Minibinder variants against a putative pre-16S rRNA nuclease

The target was a bacterial putative pre-16S rRNA nuclease, possibly a single domain of the full protein. The site spanned a helical surface and the strands and loops beside it, and the binder was a helical miniprotein of 90 residues.

Target sequence: MAATRILALDPGTKRIGVALSDELGWTAQPLETFERKFLGADIAHIKELILRHEVREVVVGMPVQMSGRVGPAAQSAQQFLDALQAAVGIPVVAWDERLTTKAAEQMLIEADVSRKKRKGAVDRVAAALLLKSYLEHLSSLQPAADNPAPDEA

Starting binder: SPKKFIKMAAKLLKDGKFDVDKFLKYAEKEMKKEGMEKLFKSIAKQLKEAEEAKDPENGILIVLIAVATDKKLEKEMMKALKELKKEAEQ

Co-folded model of the target and the binder:
């Protein structure tokens, strides 16, 4: 069976938010949040998700800096990205999380989700928003003859 | 817009007026007209699973937020949500 899904990771300091695309690459669904243990264990869990869900590509959220200076969080994210790329045999793509993380928090605030519940949900929502942004980017790379097709959604 | 959808859904959930089965019935009607049967089934599965979670209100809201970011799905889901709200207001 050919791998068709895209897995999105929103890595934080303590947890990683996970989202998964449908088989057609049209929607992004929040999948889970898992607690980070150490790099090797985190990567092993991600490899299990890749196999289980027949993933063809991984998108990793990261703060993209245009100034050329990278903060400690960005350095940690880069180390995670590099280790994941070395460990998996499928493409791993960094994608700008700044807009999706901020949007996820804003959406939860607008929904009047308590601060406590937001901490439990924001990672999954941010991962789903990150993945949706990436899917829209992929769609924009298609020639005009393959416009977004509402009928087969 | 996703903001309007999310606010309306959250209010219905908080008031105990978000009936998942009725919402899905309205959403199925709208999505079948647009040829979105596979997407509807996926969303329905997610919402039914969230309904059975320990915190169903939060779980349902998270699914609806993710769906609302899709411009096309938001449009059809908003139609279903308006029907649900109208019925809930008697």
């Amino acid at each position: 069976m050919a791998a068709t899904r895209i897995l999105a990771l929103d890595p934080g300091t303590k947890r990683i938010g996970v989202a998964l695309s449908d088989e057609l690459g049209w929607t992004a669904q929040p999948l889970e949040t898992f607690e980070r243990k150490f790099l090797g264990a985190d990567i092993a869990h991600i490899k299990e998700l890749i196999l289980r869900h027949e993933v063809r590509e991984v998108v990793v959220g990261m703060p993209v800096q245009m100034s050329g200076r990278v903060g400690p969080a960005a350095q940690s994210a880069q180390q995670f990205l590099d280790a994941l790329q070395a460990a998996v045999g499928i493409p791993v793509v960094a994608w700008d999380e700044r807009l999706t993380t901020k949007a996820a928090e804003q959406m939860l605030i607008e929904a009047d989700v308590s601060r406590k519940k937001r901490k439990g949900a924001v990672d999954r929502v941010a991962a789903a928003l990150l993945l949706k942004s990436y899917l829209e980017h992929l769609s924009s790379l298609q020639p005009a003859a393959d416009n977004p097709a509402p009928d087969e959604a | 817009s996703p903001k309007k959808f999310i606010k309306m859904a959250a209010k219905l959930l908080k008031d105990g007026k978000f009936d998942v089965d009725k919402f899905l019935k309205y959403a199925e009607k709208e999505m079948k007209k647009e040829g979105m049967e596979k997407l509807f089934k996926s969303i329905a599965k997610q919402l039914k699973e969230a309904e059975e979670a320990k915190d169903p209100e939060n779980g349902i809201l998270i699914v609806l937020i993710a769906v609302a970011t899709d411009k096309k799905l938001e449009k059809e889901m908003m139609k279903a949500l308006k029907e649900l709200k109208k019925e809930a207001e008697q």

On the target, loop residues D22, L24, W26 and T27 led into a strand carrying A28, Q29 and P30. The helical region mixed nonpolar residues, including M107, L108, A111 and V125, with charged ones, including E110, K117, R124 and K132. All structures were computed, and the effect of each change was judged from a model's rating of the predicted interface, with nothing measured. The starting binder, which served as the first parent sequence, could not be placed on the target with confidence.

1. The change E34D, in binder helix 2, made no appreciable difference in silico. It kept the negative charge on a shorter side chain, and D34 formed no consistent contact with the target. The parent sequence was retained.

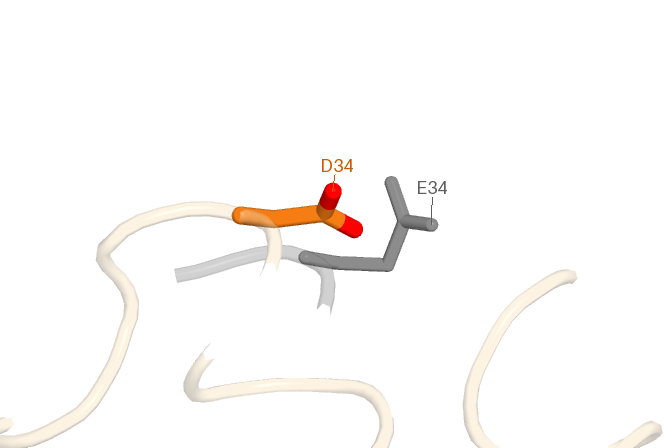
E34D, with the old side chain in gray and the new one in orange; target residues, blue in the close-ups, are too distant to be drawn here. Here and below, any dashes link polar atoms that lie close in one sampled model; some don't hold up in repeat predictions, and the text doesn't count them.

2. With I6L in helix 1, the binder was predicted to bind about as well as the parent sequence. The change moved the branch point of a nonpolar side chain without altering its size. Neither version docked reliably, and I6 stayed.

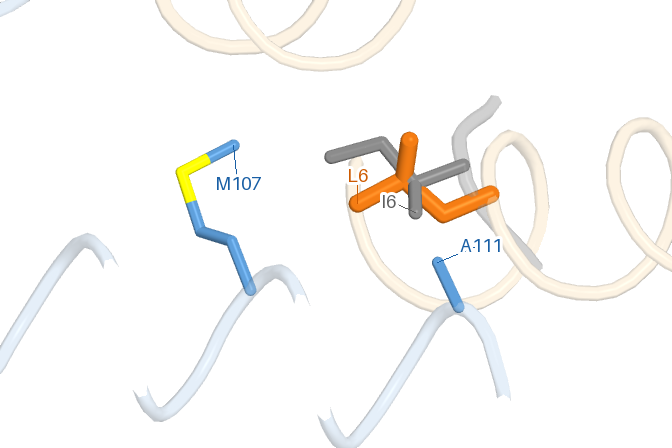
I6L, shown with target M107 and A111.

3. Variant A10L, also in helix 1, underperformed in silico and was dropped. Leucine added considerable bulk, but both poses were too uncertain to show whether crowding caused the decline.

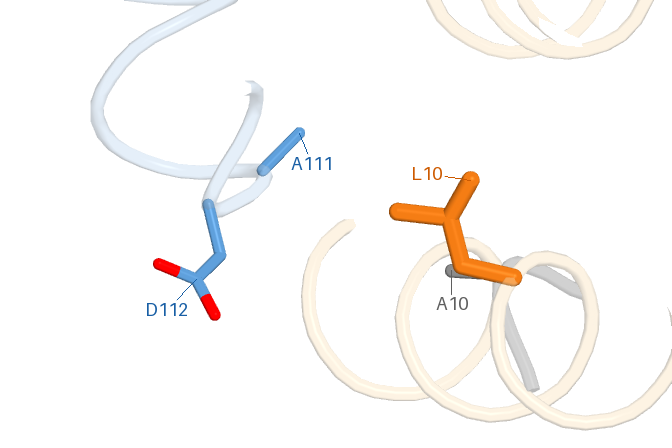
A10L with target A111 and D112, the old binder overlaid on the new pose.

4. In helix 4, I65A was expected to hurt binding and was not kept. Trimming isoleucine to a methyl group may have removed useful nonpolar surface, although no trustworthy contacts were available to support that reading.

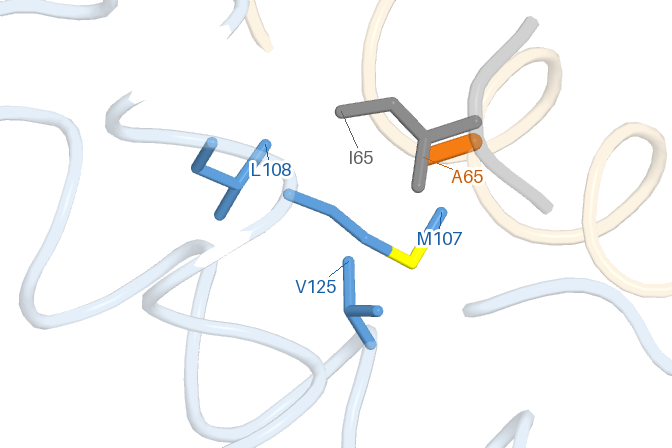
I65A, shown with target M107, L108 and V125.

5. L61H, a turn earlier in helix 4, was inferior by the score. A polar ring replaced an aliphatic side chain, but with the binder's placement still unsettled, contacts could not explain the result. L61 remained.

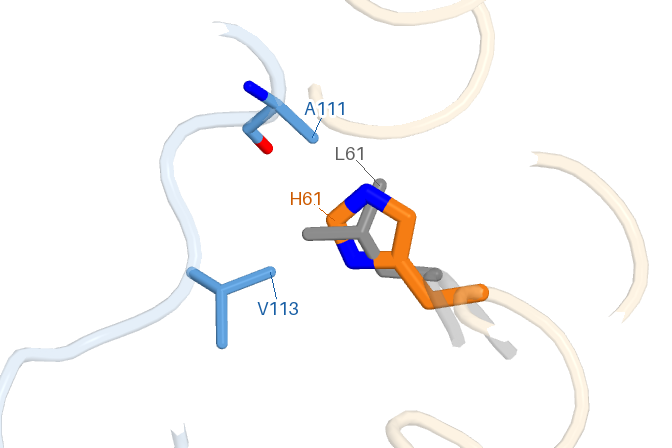
L61H alongside target A111 and V113.

6. The helix 4 variant A66G was about level with the parent sequence by the score. Removing the methyl group left the pose as uncertain as before, and the change was not adopted.

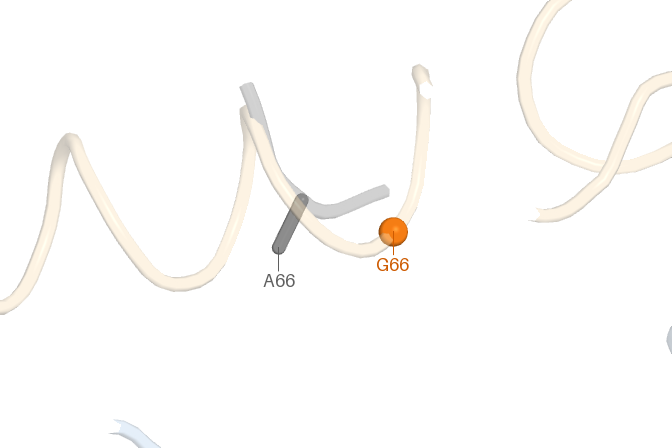
A66G, with the old binder overlaid on the new pose and no target residue near enough to draw.

7. A66V, at the same position, was predicted to bind better. The binder now had a defined pose, in which V66 rested against target P30 and A128. A compact branched side chain plausibly reached this nonpolar patch between strand and helix where alanine and glycine were too short. The variant became the parent sequence.

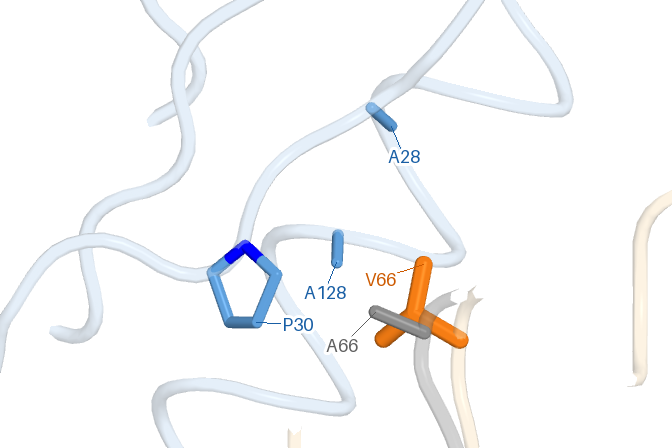
A66V, shown with target A28, P30 and A128.

8. I62E, in helix 4, outperformed the parent sequence in silico by a wide margin. Isoleucine had lain against target P30, A121 and V125; glutamate preserved those contacts and added a salt bridge to target R124. Its methylene groups apparently suited the nonpolar surface while its carboxylate met the neighbouring positive charge. Hydrogen bonds also appeared from binder S42 to target D22 and from binder Q46 to target T27. The change was carried forward.

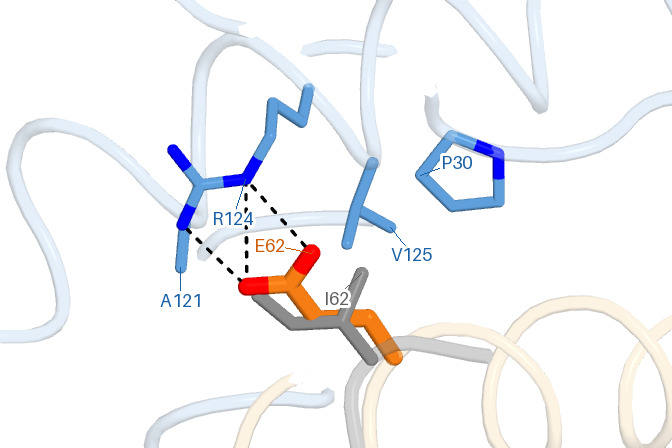
I62E among target P30, A121, R124 and V125.

9. Variant E62P was predicted to bind far worse and was rejected. Proline touched only target V125, and the salt bridge disappeared. The binder also shifted, separating its L61 from target A111 and its D70 from target K132. Because proline lacks a backbone amide hydrogen, distortion of helix 4 may have compounded the loss of charge.

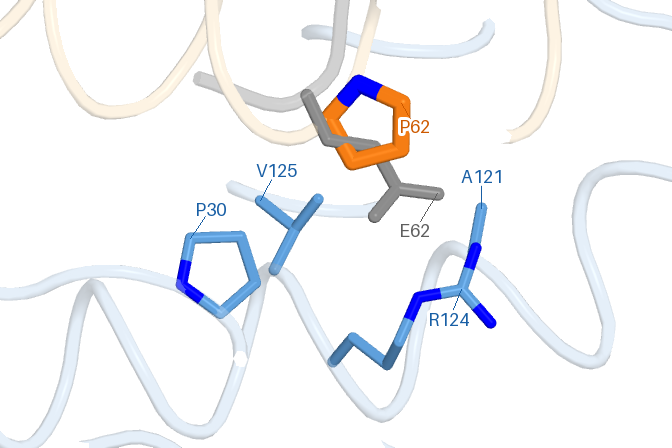
E62P, shown with target P30, A121, R124 and V125.

10. E62L was far inferior to the parent sequence by the score. Leucine still met target A121 and V125 but gave up P30 and the salt bridge to R124. Since leucine is well suited to helices, the missing interactions seemed a likelier cause than a disturbed backbone. E62 was retained.

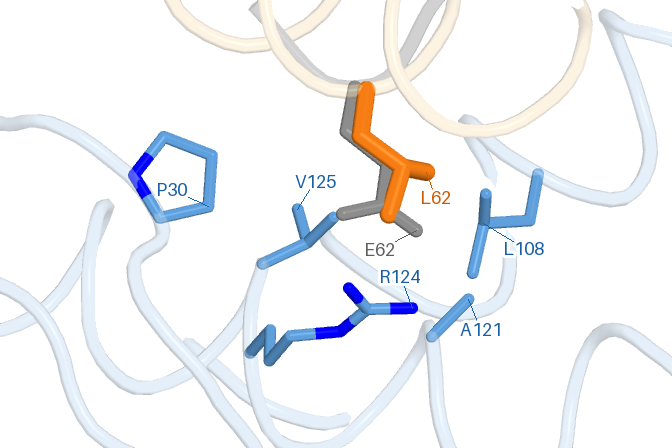
E62L with target P30, L108, A121, R124 and V125.

11. The aromatic change E62Y heavily underperformed in silico and was discarded. Tyrosine contacted target L108, A121, R124 and V125, but the P30 contact and the salt bridge were gone, as was a hydrogen bond from binder E49 to target Q29. Together with isoleucine, proline and leucine, this suggested that packing at position 62 could not replace the charge pair.

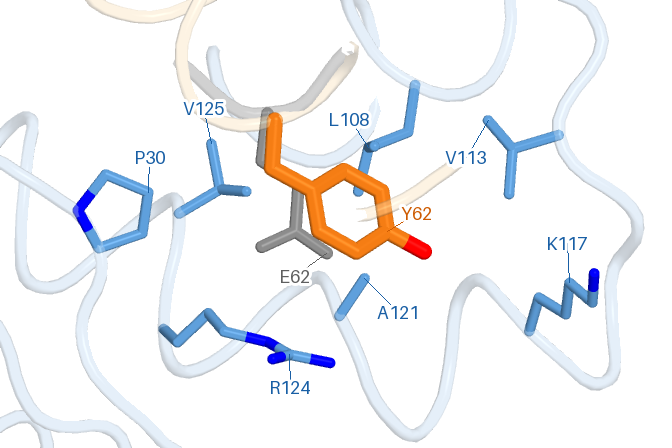
E62Y with surrounding target residues, including L108, A121, R124 and V125.

12. In helix 3, Q46K was expected to hurt binding greatly. Lysine stayed against target Q29 but lost glutamine's hydrogen bond to target T27, and binder E49 again lost its bond to Q29. A neutral amide, able both to donate and to accept hydrogen bonds, probably fitted this polar edge better than a longer, charged donor. Q46 was kept.

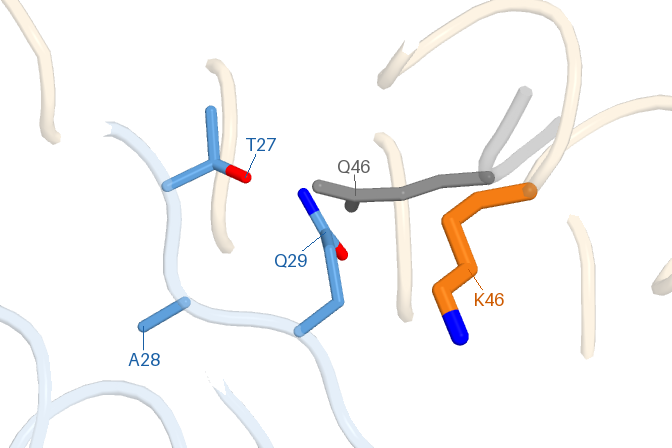
Q46K beside target T27, A28 and Q29.

13. L39N, earlier in helix 3, left predicted binding essentially unchanged. Asparagine lay against target W26 as leucine had, and binder S42 gained a packing contact with target T27. The W26 contact therefore did not seem to require a nonpolar side chain here. The parent sequence stood.

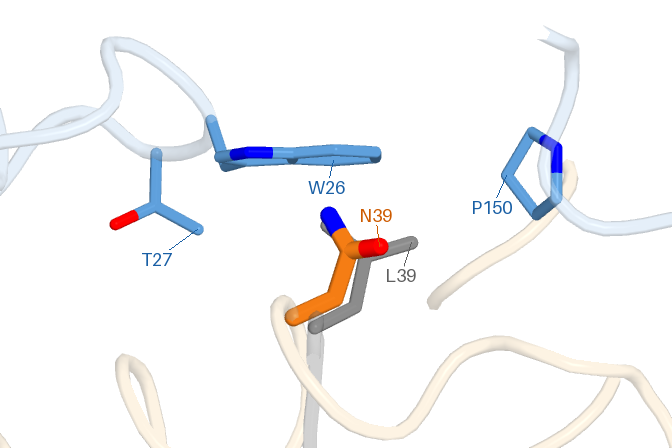
L39N, shown with target W26, T27 and P150.

14. The combination of S42I in helix 3 and N58V in helix 4 was superior by the score and became the parent sequence. Serine's hydrogen bonds to target D22 and T27 gave way to isoleucine packing against D22, W26 and T27. Valine settled against target K117, whereas asparagine had only grazed V113 and K117. Elsewhere, binder L39 gained contact with target P150 and binder E62 added packing against target R124, while binder D70 parted from target K132. Closer nonpolar packing may have outweighed the lost hydrogen bonds, but neither change was tested alone.

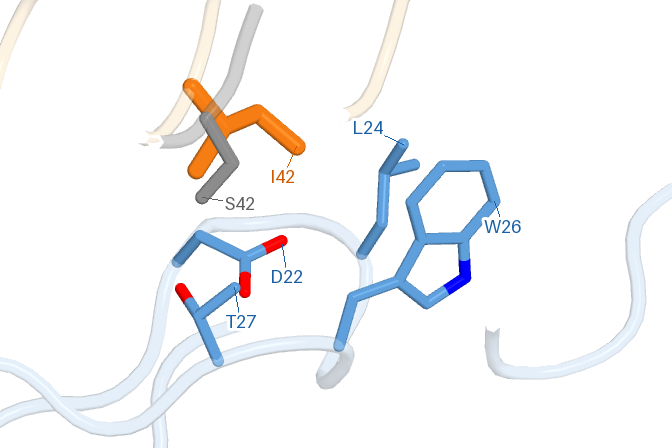
S42I with target D22, L24, W26 and T27.

15. With E62K and V66A together in helix 4, the binder was predicted to bind far worse. In the parent sequence, both positions had touched target P30, and E62 had paired with target R124; the variant could no longer be placed reliably. Repulsion between lysine and R124, reduced packing from alanine, or both could have been responsible. Neither change was kept.

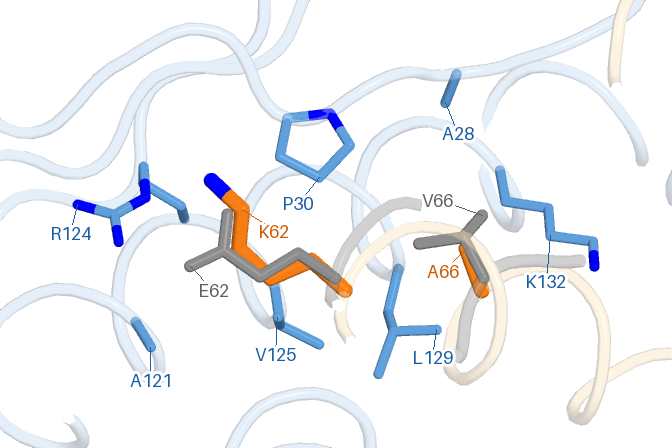
E62K and V66A with nearby target residues, including P30, A121, R124 and V125.

16. K7R in helix 1, paired with L39I in helix 3, roughly matched the parent sequence in silico. Lysine had only brushed target E110, whereas arginine lay against it and formed a salt bridge. Isoleucine kept target W26 and P150 and added T27. Binder K72 and L73 also reached P150, while binder I43 lost T27. The added contacts brought no clear net gain, for reasons the structure did not reveal, and the pair was not adopted.

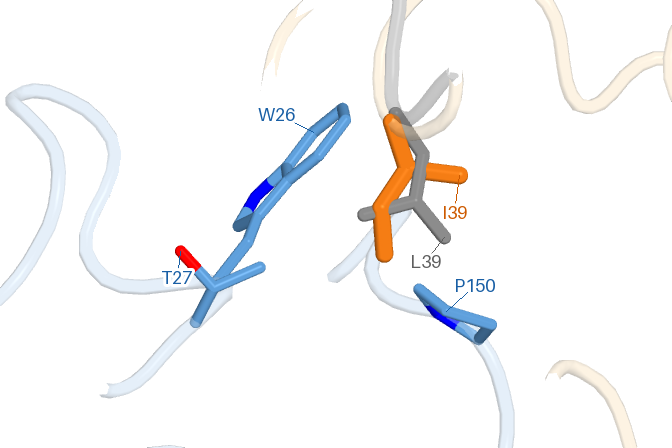
L39I alongside target W26, T27 and P150.

17. Q46W, in helix 3, underperformed in silico and was set aside. Tryptophan spread over target T27, A28 and Q29 but lacked glutamine's hydrogen bond to T27, and binder L39 lost contact with target P150. Broader coverage apparently failed to make up for the polar interaction.

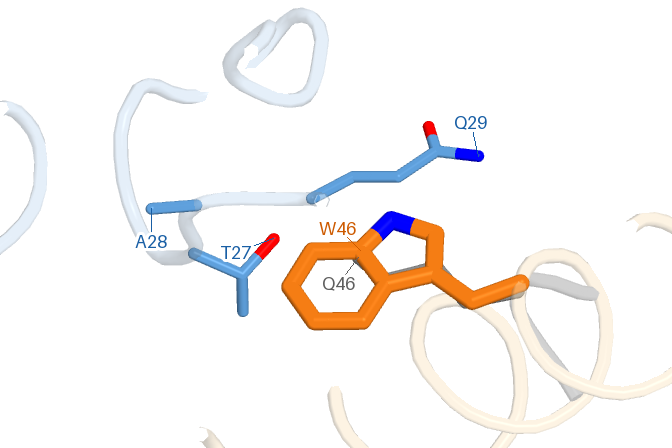
Q46W, shown with target T27, A28 and Q29.

18. The variant carrying Q46R in helix 3 and V58E in helix 4 was inferior by the score and was not retained. Arginine kept the contact with target Q29, lost the bond to T27 and brought a positive charge near target R5. E58 formed a salt bridge with target R124 in place of valine's contact with target K117. Binder E62 lost its packing against P30 and R124, and binder E49 its bond to Q29. Repulsion near R5 and competition between the glutamates for R124 were both plausible, but could not be separated.

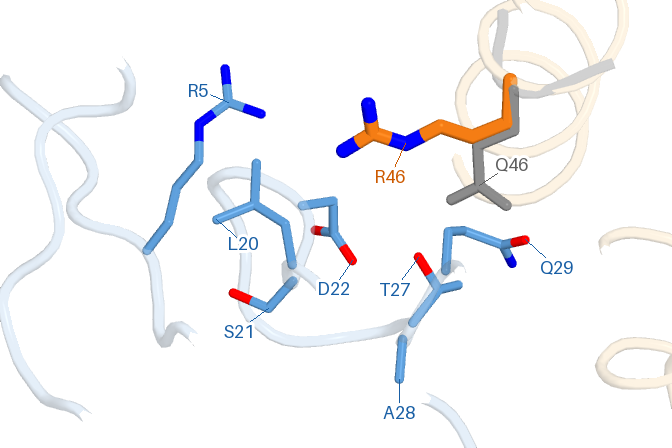
Q46R with neighbouring target residues, including R5, D22, T27 and Q29.

The best design overall was variant 14, which carried S42I, N58V, I62E and A66V. It was predicted to bind far better than the starting binder, and its interface was modelled with confidence.

Final binder: SPKKFIKMAAKLLKDGKFDVDKFLKYAEKEMKKEGMEKLFKIIAKQLKEAEEAKDPEVGILEVLIVVATDKKLEKEMMKALKELKKEAEQ

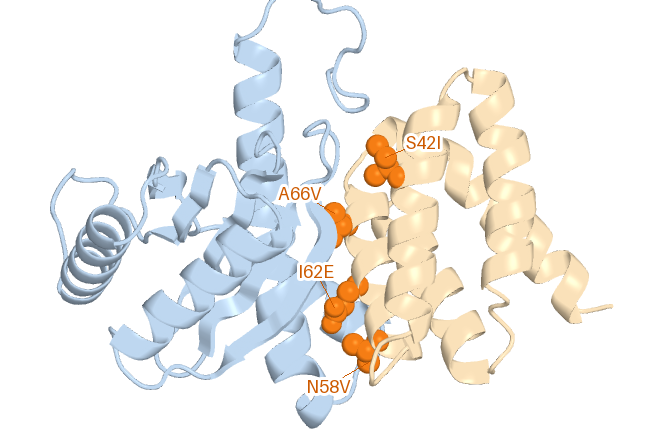
The whole final complex, with the target in pale blue, the binder in pale orange and the side chains that differ from the start as orange spheres.

The predictions favored a binder that engaged this target mainly through helices 3 and 4. On helix 4, the clearest preference was for glutamate at 62, lying across target P30, A121 and V125 and pairing with R124. Valine at 66, against target P30, was preferred over alanine or glycine. Binder L61 met target A111 and binder I65 met target M107 and L108, which in hindsight suggested why both were better left large and aliphatic.

On helix 3, the predictions favored glutamine at 46, hydrogen bonded to target T27, with binder E49 bonded to target Q29. Isoleucine at 42, against the target's W26 loop, and valine at 58 in helix 4, against target K117, were supported only as a pair. Position 39 appeared tolerant. Salt bridges from binder K14 to target D112 and from binder D55 to target K117 were also modelled, though never varied.

The choices to avoid, by these predictions, were replacing the acidic residue at 62, shrinking 65, putting histidine at 61, and placing a positive or bulky aromatic side chain at 46. Position 10, which faced target A111 in the final model, was better served by a small alanine than by leucine.